# Fitting a nanobody to ribosomal protein uL29

How do you grip a surface where glutamates and lysines sit right beside hydrophobic side chains? Covering a charge costs it water, so a binder has to offer polar partners while also fitting the greasy patches. That is the problem at this strand-and-helix site on large ribosomal subunit protein uL29 from Pyrobaculum aerophilum.

Target sequence: MSSEKKLKAKVLREMKPEERRELLNQLRAELVRLETQRARGFVEKPGRIRQVRRIIARILTIEREEELKKAKSRS

Starting nanobody (VHH): EVQLVESGGGLVQPGGSLTLSCAASGFAISDASSAWYRQAPGKKRELVAYISTSGRIKYMKSVKGRFTISRDNAKNSVYLQMNSLRAEDTAVYYCAALDLSRLFKYWGQGTLVTVSS

This is the structural model for those sequences.
């Protein structure tokens, strides 16, 4: 019925640029919150921070690829 | 299990209005950014509107001023109010959500909107 997909590179590439940019902003804000909580002594799973950082890296890689394509007038 | 169920589609005259609803289950819509997409026959799926977890909103250029996205966390639902409908708005409309708690993207199966005299 409904479908669900983990945020791997394929899913991220299917997003429109505006959606990926908004996701990036949200994930950066989420990372700041997680790091702040950790600094104040709240225990968070180390895997959560790593997972968020991994997805941010994937988005940045995809954004760079799209910028290179946009900079070229040919395919 | 996660579900997004769209409703509210139908046949409407040009200049008319419709409200689309997207009921979420299996996750909290408050933990997600939500979006409406549409796909007309023979065309690529396009982003219509989205709303972030913090309430930041964006619309595609051709619908800005005519469509309004909103979210009701208590009803776990997202809405698209469509006014001043045009024939070019005819499409299957899909609800999508990016669940930041689980880091998943969810899609509904769509609701048809036809704008025709």
């Amino acid at each position: 019925m409904s479908s669900e997909k983990k945020l791997k590179a394929k899913v991220l590439r299917e997003m429109k640029p505006e959606e990926r940019r908004e996701l990036l902003n949200q994930l950066r804000a989420e990372l700041v919150r997680l790091e702040t909580q950790r600094a104040r002594g709240f225990v968070e799973k180390p895997g959560r921070i790593r997972q968020v950082r991994r997805i941010i890296a994937r988005i940045l890689t995809i954004e760079r690829e799209e910028e290179l394509k946009k900079a070229k007038s040919r395919s | 299990e996660v579900q997004l169920v769209e409703s509210g589609g139908g046949l409407v005259q040009p200049g008319g209005s419709l409200t689309l609803s997207c009921a979420a289950s299996g996750f909290a819509i408050s933990d997600a950014s939500s979006a409406w997409y549409r796909q007309a026959p023979g065309k690529k799926r396009e982003l219509v509107a989205y709303i972030s977890t913090s309430g930041r909103i964006k619309y595609m250029k051709s619908v800005k001023g005519r469509f309004t996205i909103s979210r009701d966390n208590a009803k776990n639902s997202v809405y698209l109010q469509m006014n001043s409908l045009r024939a070019e708005d005819t499409a299957v409309y899909y609800c999508a959500a990016l669940d930041l708690s689980r880091l998943f993207k969810y899609w509904g199966q769509g609701t048809l909107v036809t704008v025709s005299s």

All structures and binding outcomes here are predictions, untested by experiment. Numbering runs sequentially along each chain and follows no antibody scheme.

## Design 1: L103→Y

The model suggests that L103→Y, in the binder's CDR3, leaves affinity about where it was. Leucine contacts the target's helical residues R48, Q51 and I55, and its backbone hydrogen-bonds to that of target L7. Tyrosine keeps all this, adding packing against L7 and V52 and a hydrogen bond to R48. The extra contacts bring no clear benefit, so leucine stays.

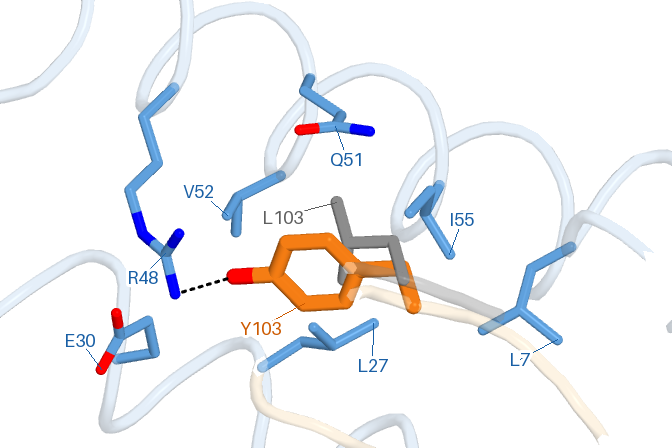
L103→Y near target R48, Q51 and I55, with the old side chain gray, the new one orange and target residues blue. Only one of the repeated predictions is pictured each time, with dashes for its possible hydrogen bonds; the discussion ignores those that don't recur across predictions.

## Design 2: L103→Q

The L103→Q variant is expected to bind more weakly than the best design so far, still the starting one. It cannot be placed reliably on the target, so its contacts are unknown. A polar amide probably suits target I55 and the aliphatic stem of R48 less well than leucine does.

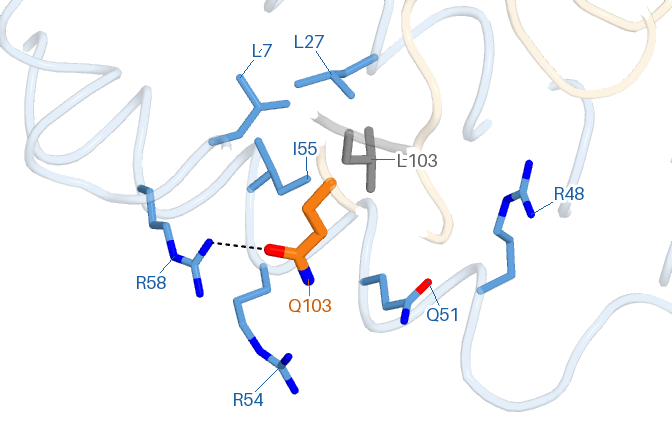
L103→Q beside target R48, Q51 and I55.

## Design 3: L98→W

With L98→W in CDR3, the binder's predicted hold loosens. Leucine rests against target L7 and L23, while tryptophan yields no dependable model of the complex. Both are hydrophobic, so the likely trouble is fitting a bulky indole into that space.

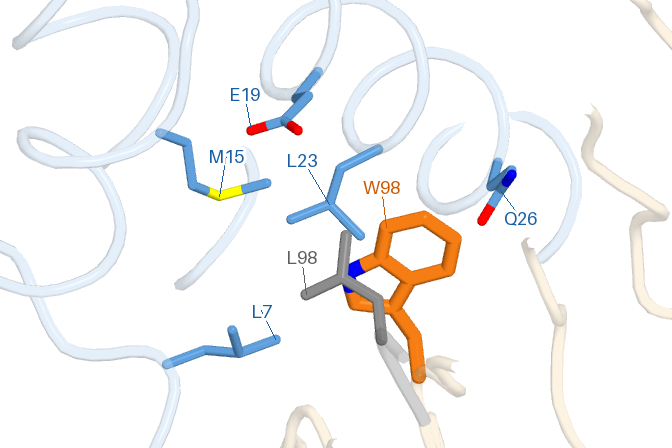
L98→W beside target L7, M15 and L23.

## Design 4: Y50→N

The model suggests that Y50→N, in CDR2, lowers affinity. Tyrosine lies against target E22, and the short asparagine may not reach that helix, although the variant's binding geometry is too uncertain to check. The starting design stays in front.

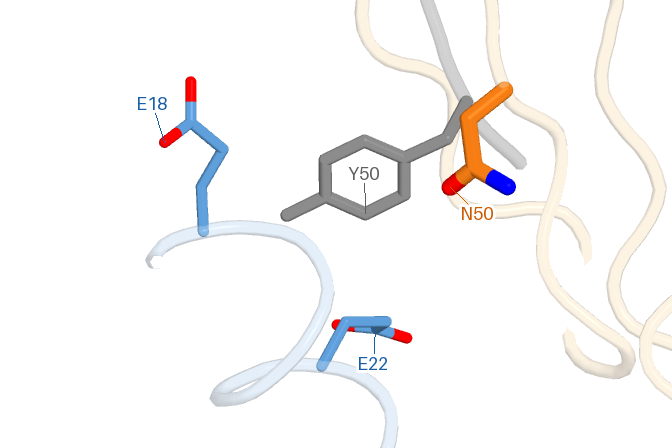
Y50→N beside target E18 and E22.

## Design 5: F104→M

The F104→M variant is predicted to bind more strongly than the best design so far. Either side chain at this CDR3 position lies along the target's strand at E4, K5 and K6, and flexible methionine may follow those long side chains better than a rigid ring. Elsewhere, binder V2 gains a backbone hydrogen bond to target E4, while binder L103 loses its backbone bond to L7. M104 is carried forward.

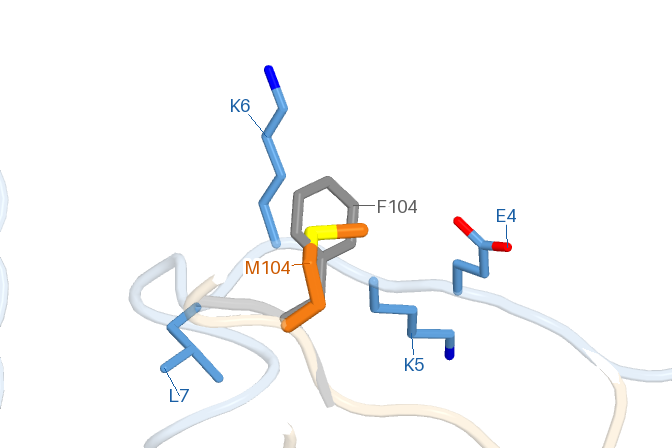
F104→M beside target E4, K5 and K6.

## Design 6: K105→D

With K105→D in CDR3, the modelled grip loosens sharply. Lysine pairs its backbone with target K5, touches V11 and forms a salt bridge with E19. The aspartate variant has no trustworthy bound structure. It presumably replaces attraction to E19 with repulsion.

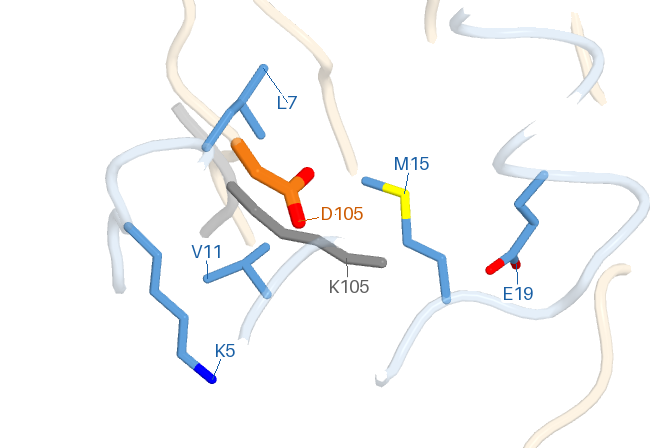
K105→D beside target K5, V11 and E19.

## Design 7: K105→R

The model suggests that K105→R raises affinity. Arginine keeps lysine's contacts with target K5, V11 and E19 and also reaches M15, so its longer side chain seems to add packing while preserving the charge pair. Binder R45 also gains a backbone hydrogen bond to target K16, binder Y50 meets E19, and binder K58 forms a salt bridge with E22. R105 joins M104 in the best design so far.

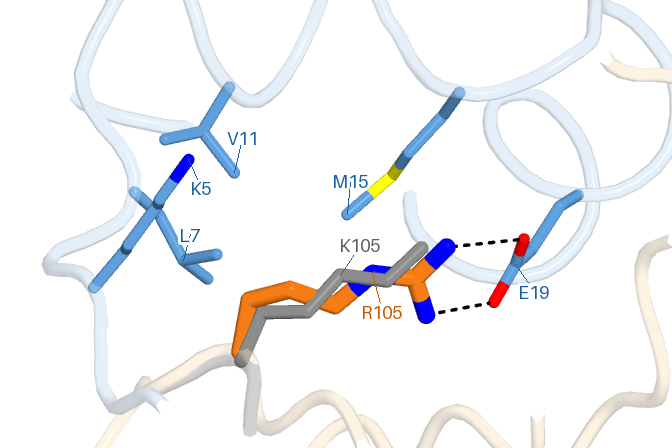
K105→R beside target V11, M15 and E19.

## Design 8: R105→G

The R105→G variant is expected to bind far more weakly than the best design so far. No reliable complex emerges. Glycine has nothing to replace arginine's contacts with target V11, M15 and E19, and its flexibility may also unsettle the backbone pairing with K5.

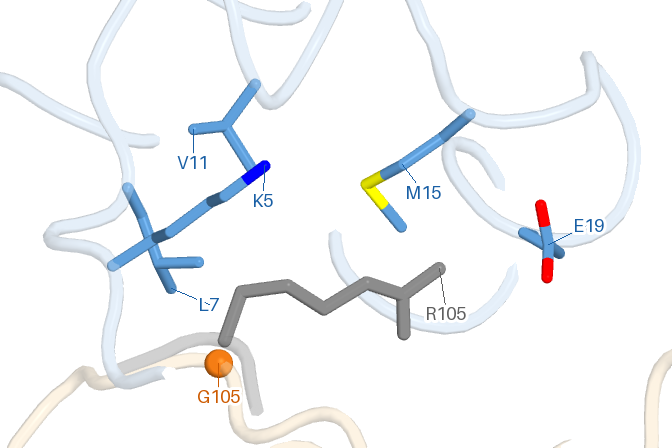
R105→G beside target K5, M15 and E19.

## Design 9: L103→M

With L103→M, the predicted hold is essentially unchanged. Methionine still touches target L7, Q51 and I55, trades R48 for L27 and restores the backbone bond to L7. Binder T53 gains a hydrogen bond to target Q26, while binder Q109 loses one to M1. These exchanges appear to cancel, and leucine stays.

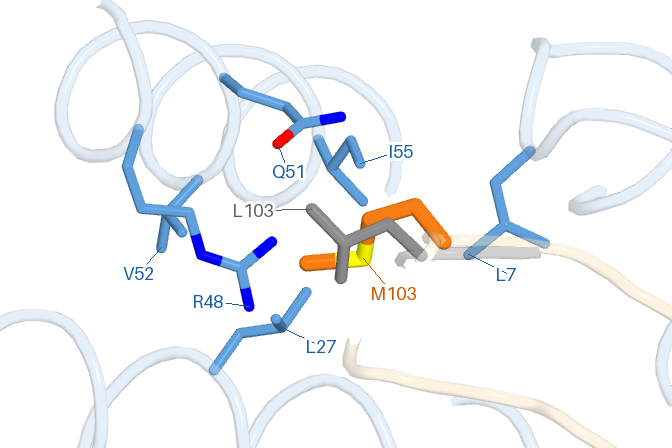
L103→M beside target L7, L27 and I55.

## Design 10: R105→L

The model suggests that R105→L leaves affinity much lower than before. Leucine preserves the backbone pairing with target K5 but loses the E19 salt bridge and the packing against V11 and M15. Binder R45 and L47 also lose contacts with target K16, as does binder Y50 with E19. Hydrophobicity apparently cannot replace reach and charge, so arginine remains.

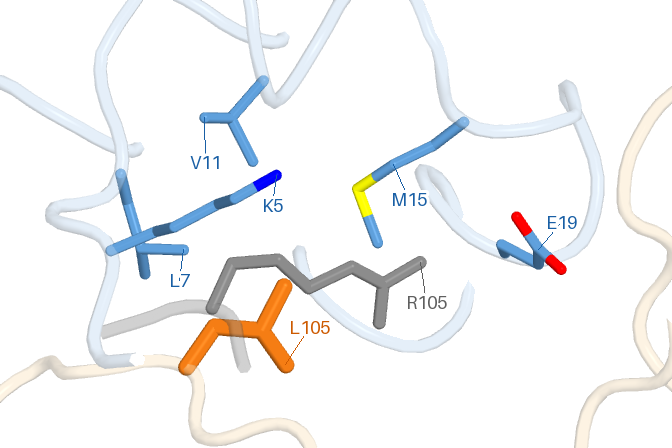
R105→L beside target V11, M15 and E19.

## Design 11: L98→V

The L98→V variant is predicted to bind more tightly than the best design so far. Leucine touches target L7, M15 and L23, whereas valine touches only L7, and binder L103 loses its own L7 contact. Local packing therefore does not explain the gain. Binder T53 picks up hydrogen bonding to target Q26, so perhaps the smaller residue lets CDR2 settle better. V98 is kept alongside M104 and R105.

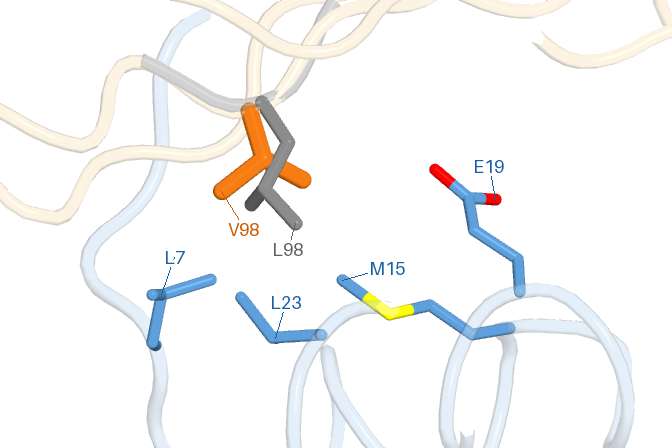
L98→V beside target L7, M15 and L23.

## Design 12: L100→H

With L100→H in CDR3, the computed hold weakens. Histidine retains leucine's packing against target Q26 and backbone bond to R48, and adds L23. Despite new packing elsewhere, binder Y37 and R45 lose hydrogen bonds to target K16, and binder Y50 loses one to Q26. The polar ring may shift how the nanobody sits, and leucine is retained.

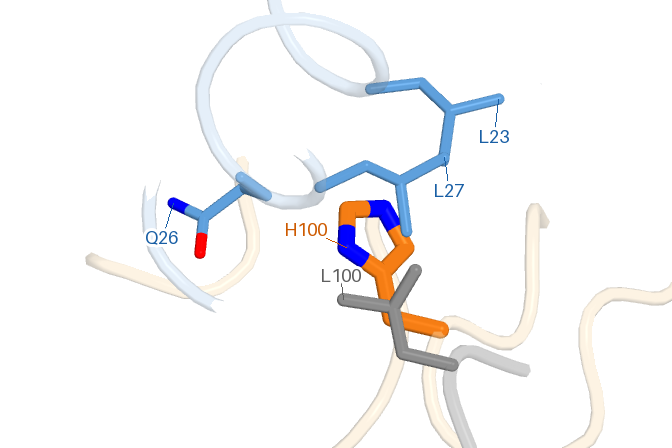
L100→H beside target L23, Q26 and L27.

## Design 13: S101→P

The model suggests that S101→P, in CDR3, makes little difference to affinity. Both residues bond to target R48 through the backbone, which may be why the serine hydroxyl is dispensable. Binder V2 gains a backbone bond to target E4, while binder V98 loses touch with L7. Serine stays.

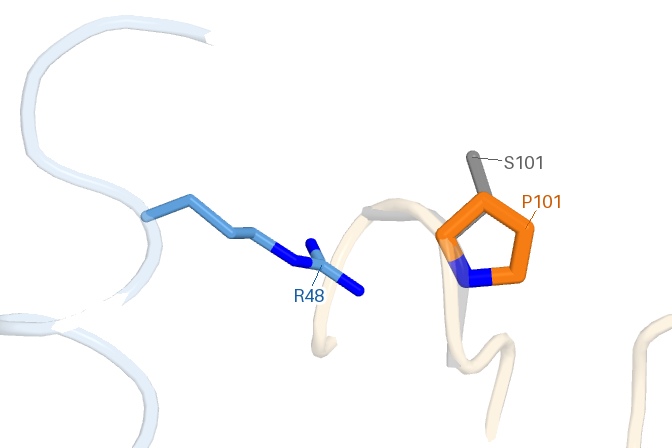
S101→P beside target R48.

## Design 14: L103→Y

The L103→Y variant, now carrying V98, M104 and R105, is expected to bind on par with the best design so far. Tyrosine adds packing against target L27, E30 and V52 and hydrogen bonds to E30 and R48, but binder S101 loses its bond to R48. That loss, or the cost of stripping water from polar groups, may offset the gains. The mutation is not kept.

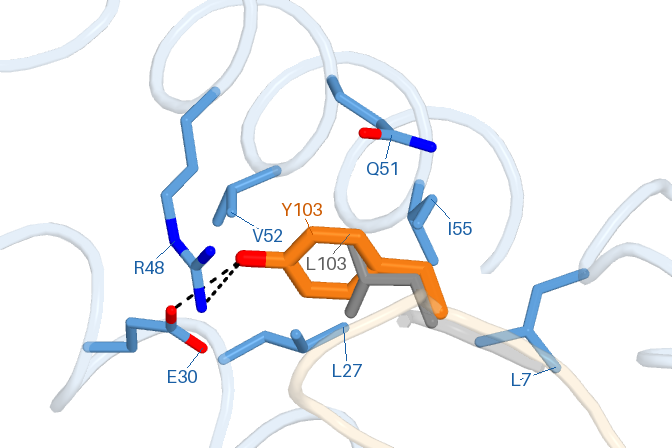
L103→Y beside target L27, E30, R48 and V52.

## Design 15: R105→K

With R105→K, the predicted hold becomes much looser. Lysine keeps the contacts with target K5 and V11 but misses M15 and the E19 salt bridge. Binder Y37 also lets go of target K16, and binder T53 loses its backbone bond to Q26. Lysine does reach E19 in the earlier designs with L98, so its fit seems to depend on the surrounding sequence. Arginine stays.

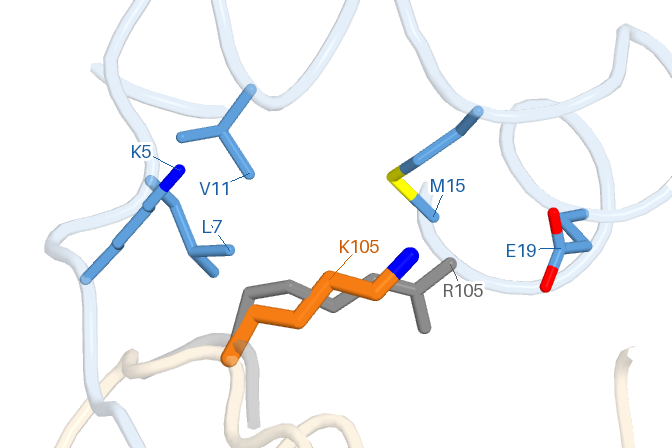
R105→K beside target V11, M15 and E19.

## Design 16: Y50→Q

The model suggests that Y50→Q leaves affinity roughly as before. Tyrosine lies against target E19 and E22 and hydrogen-bonds to Q26, whereas glutamine only grazes E18, E19 and E22. Binder K58 loses packing against E22, but new contacts from binder S52 to E22 and V98 to L23 may compensate. Glutamine could fare better than asparagine through its length or the changed background. Tyrosine is retained.

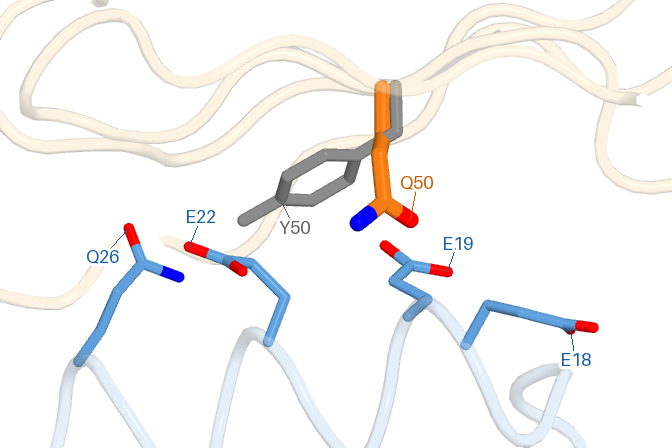
Y50→Q beside target E18, E19, E22 and Q26.

## Design 17: M104→R

The M104→R variant is predicted to bind about as well as the best design so far. Arginine keeps the packing against target E4 and K6 but not K5, and binder V2 loses contact with E4. A new salt bridge to E4 comes with positive charge close to K6, so attraction and repulsion plausibly balance. Methionine stays.

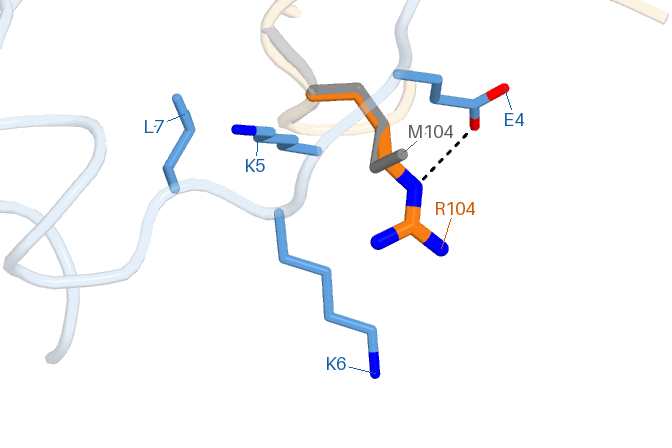
M104→R beside target E4, K5 and K6.

## What this target wants from a binder

The overall best is design 11, which combines L98→V, F104→M and K105→R. It has a confidently modelled interface and far better predicted binding than the start.

Final sequence: EVQLVESGGGLVQPGGSLTLSCAASGFAISDASSAWYRQAPGKKRELVAYISTSGRIKYMKSVKGRFTISRDNAKNSVYLQMNSLRAEDTAVYYCAAVDLSRLMRYWGQGTLVTVSS

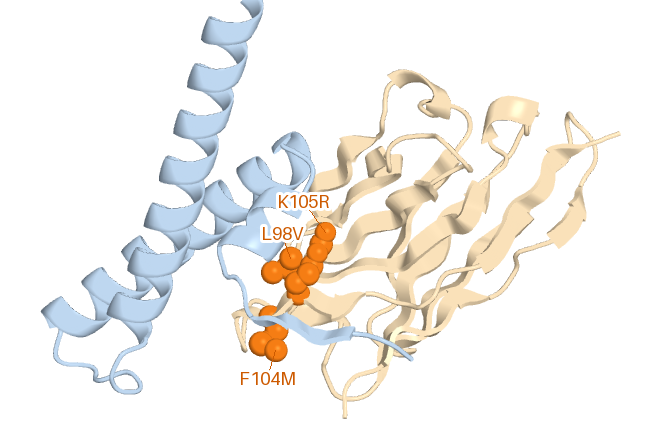
The final complex, with the target pale blue, the binder pale orange and side chains that differ from the start as orange spheres.

The predictions favor a binder that pairs its backbone with the target's N-terminal strand, through binder positions 105 and 107, while its side chains engage the nearby helices. The clearest preference is arginine at 105, which both packs against target V11 and M15 and pairs with E19. Aspartate, glycine and leucine are very costly there, as is lysine in the final background.

Elsewhere in CDR3, the predictions favor a small hydrophobe at 98, leucine over histidine at 100, and a long, flexible side chain at 104. Position 103 accepts leucine, methionine or tyrosine, all with substantial nonpolar surface, and 101 tolerates proline. In CDR2, R56 and K58 pair with target E22 and T53 bonds to Q26, though none is mutated here.

The models argue against tryptophan at 98, glutamine at 103 and asparagine at 50. They also give no reason to chase contacts for their own sake: tyrosine at 103 touches more of the target for no predicted gain, while valine at 98 touches less and improves predicted binding.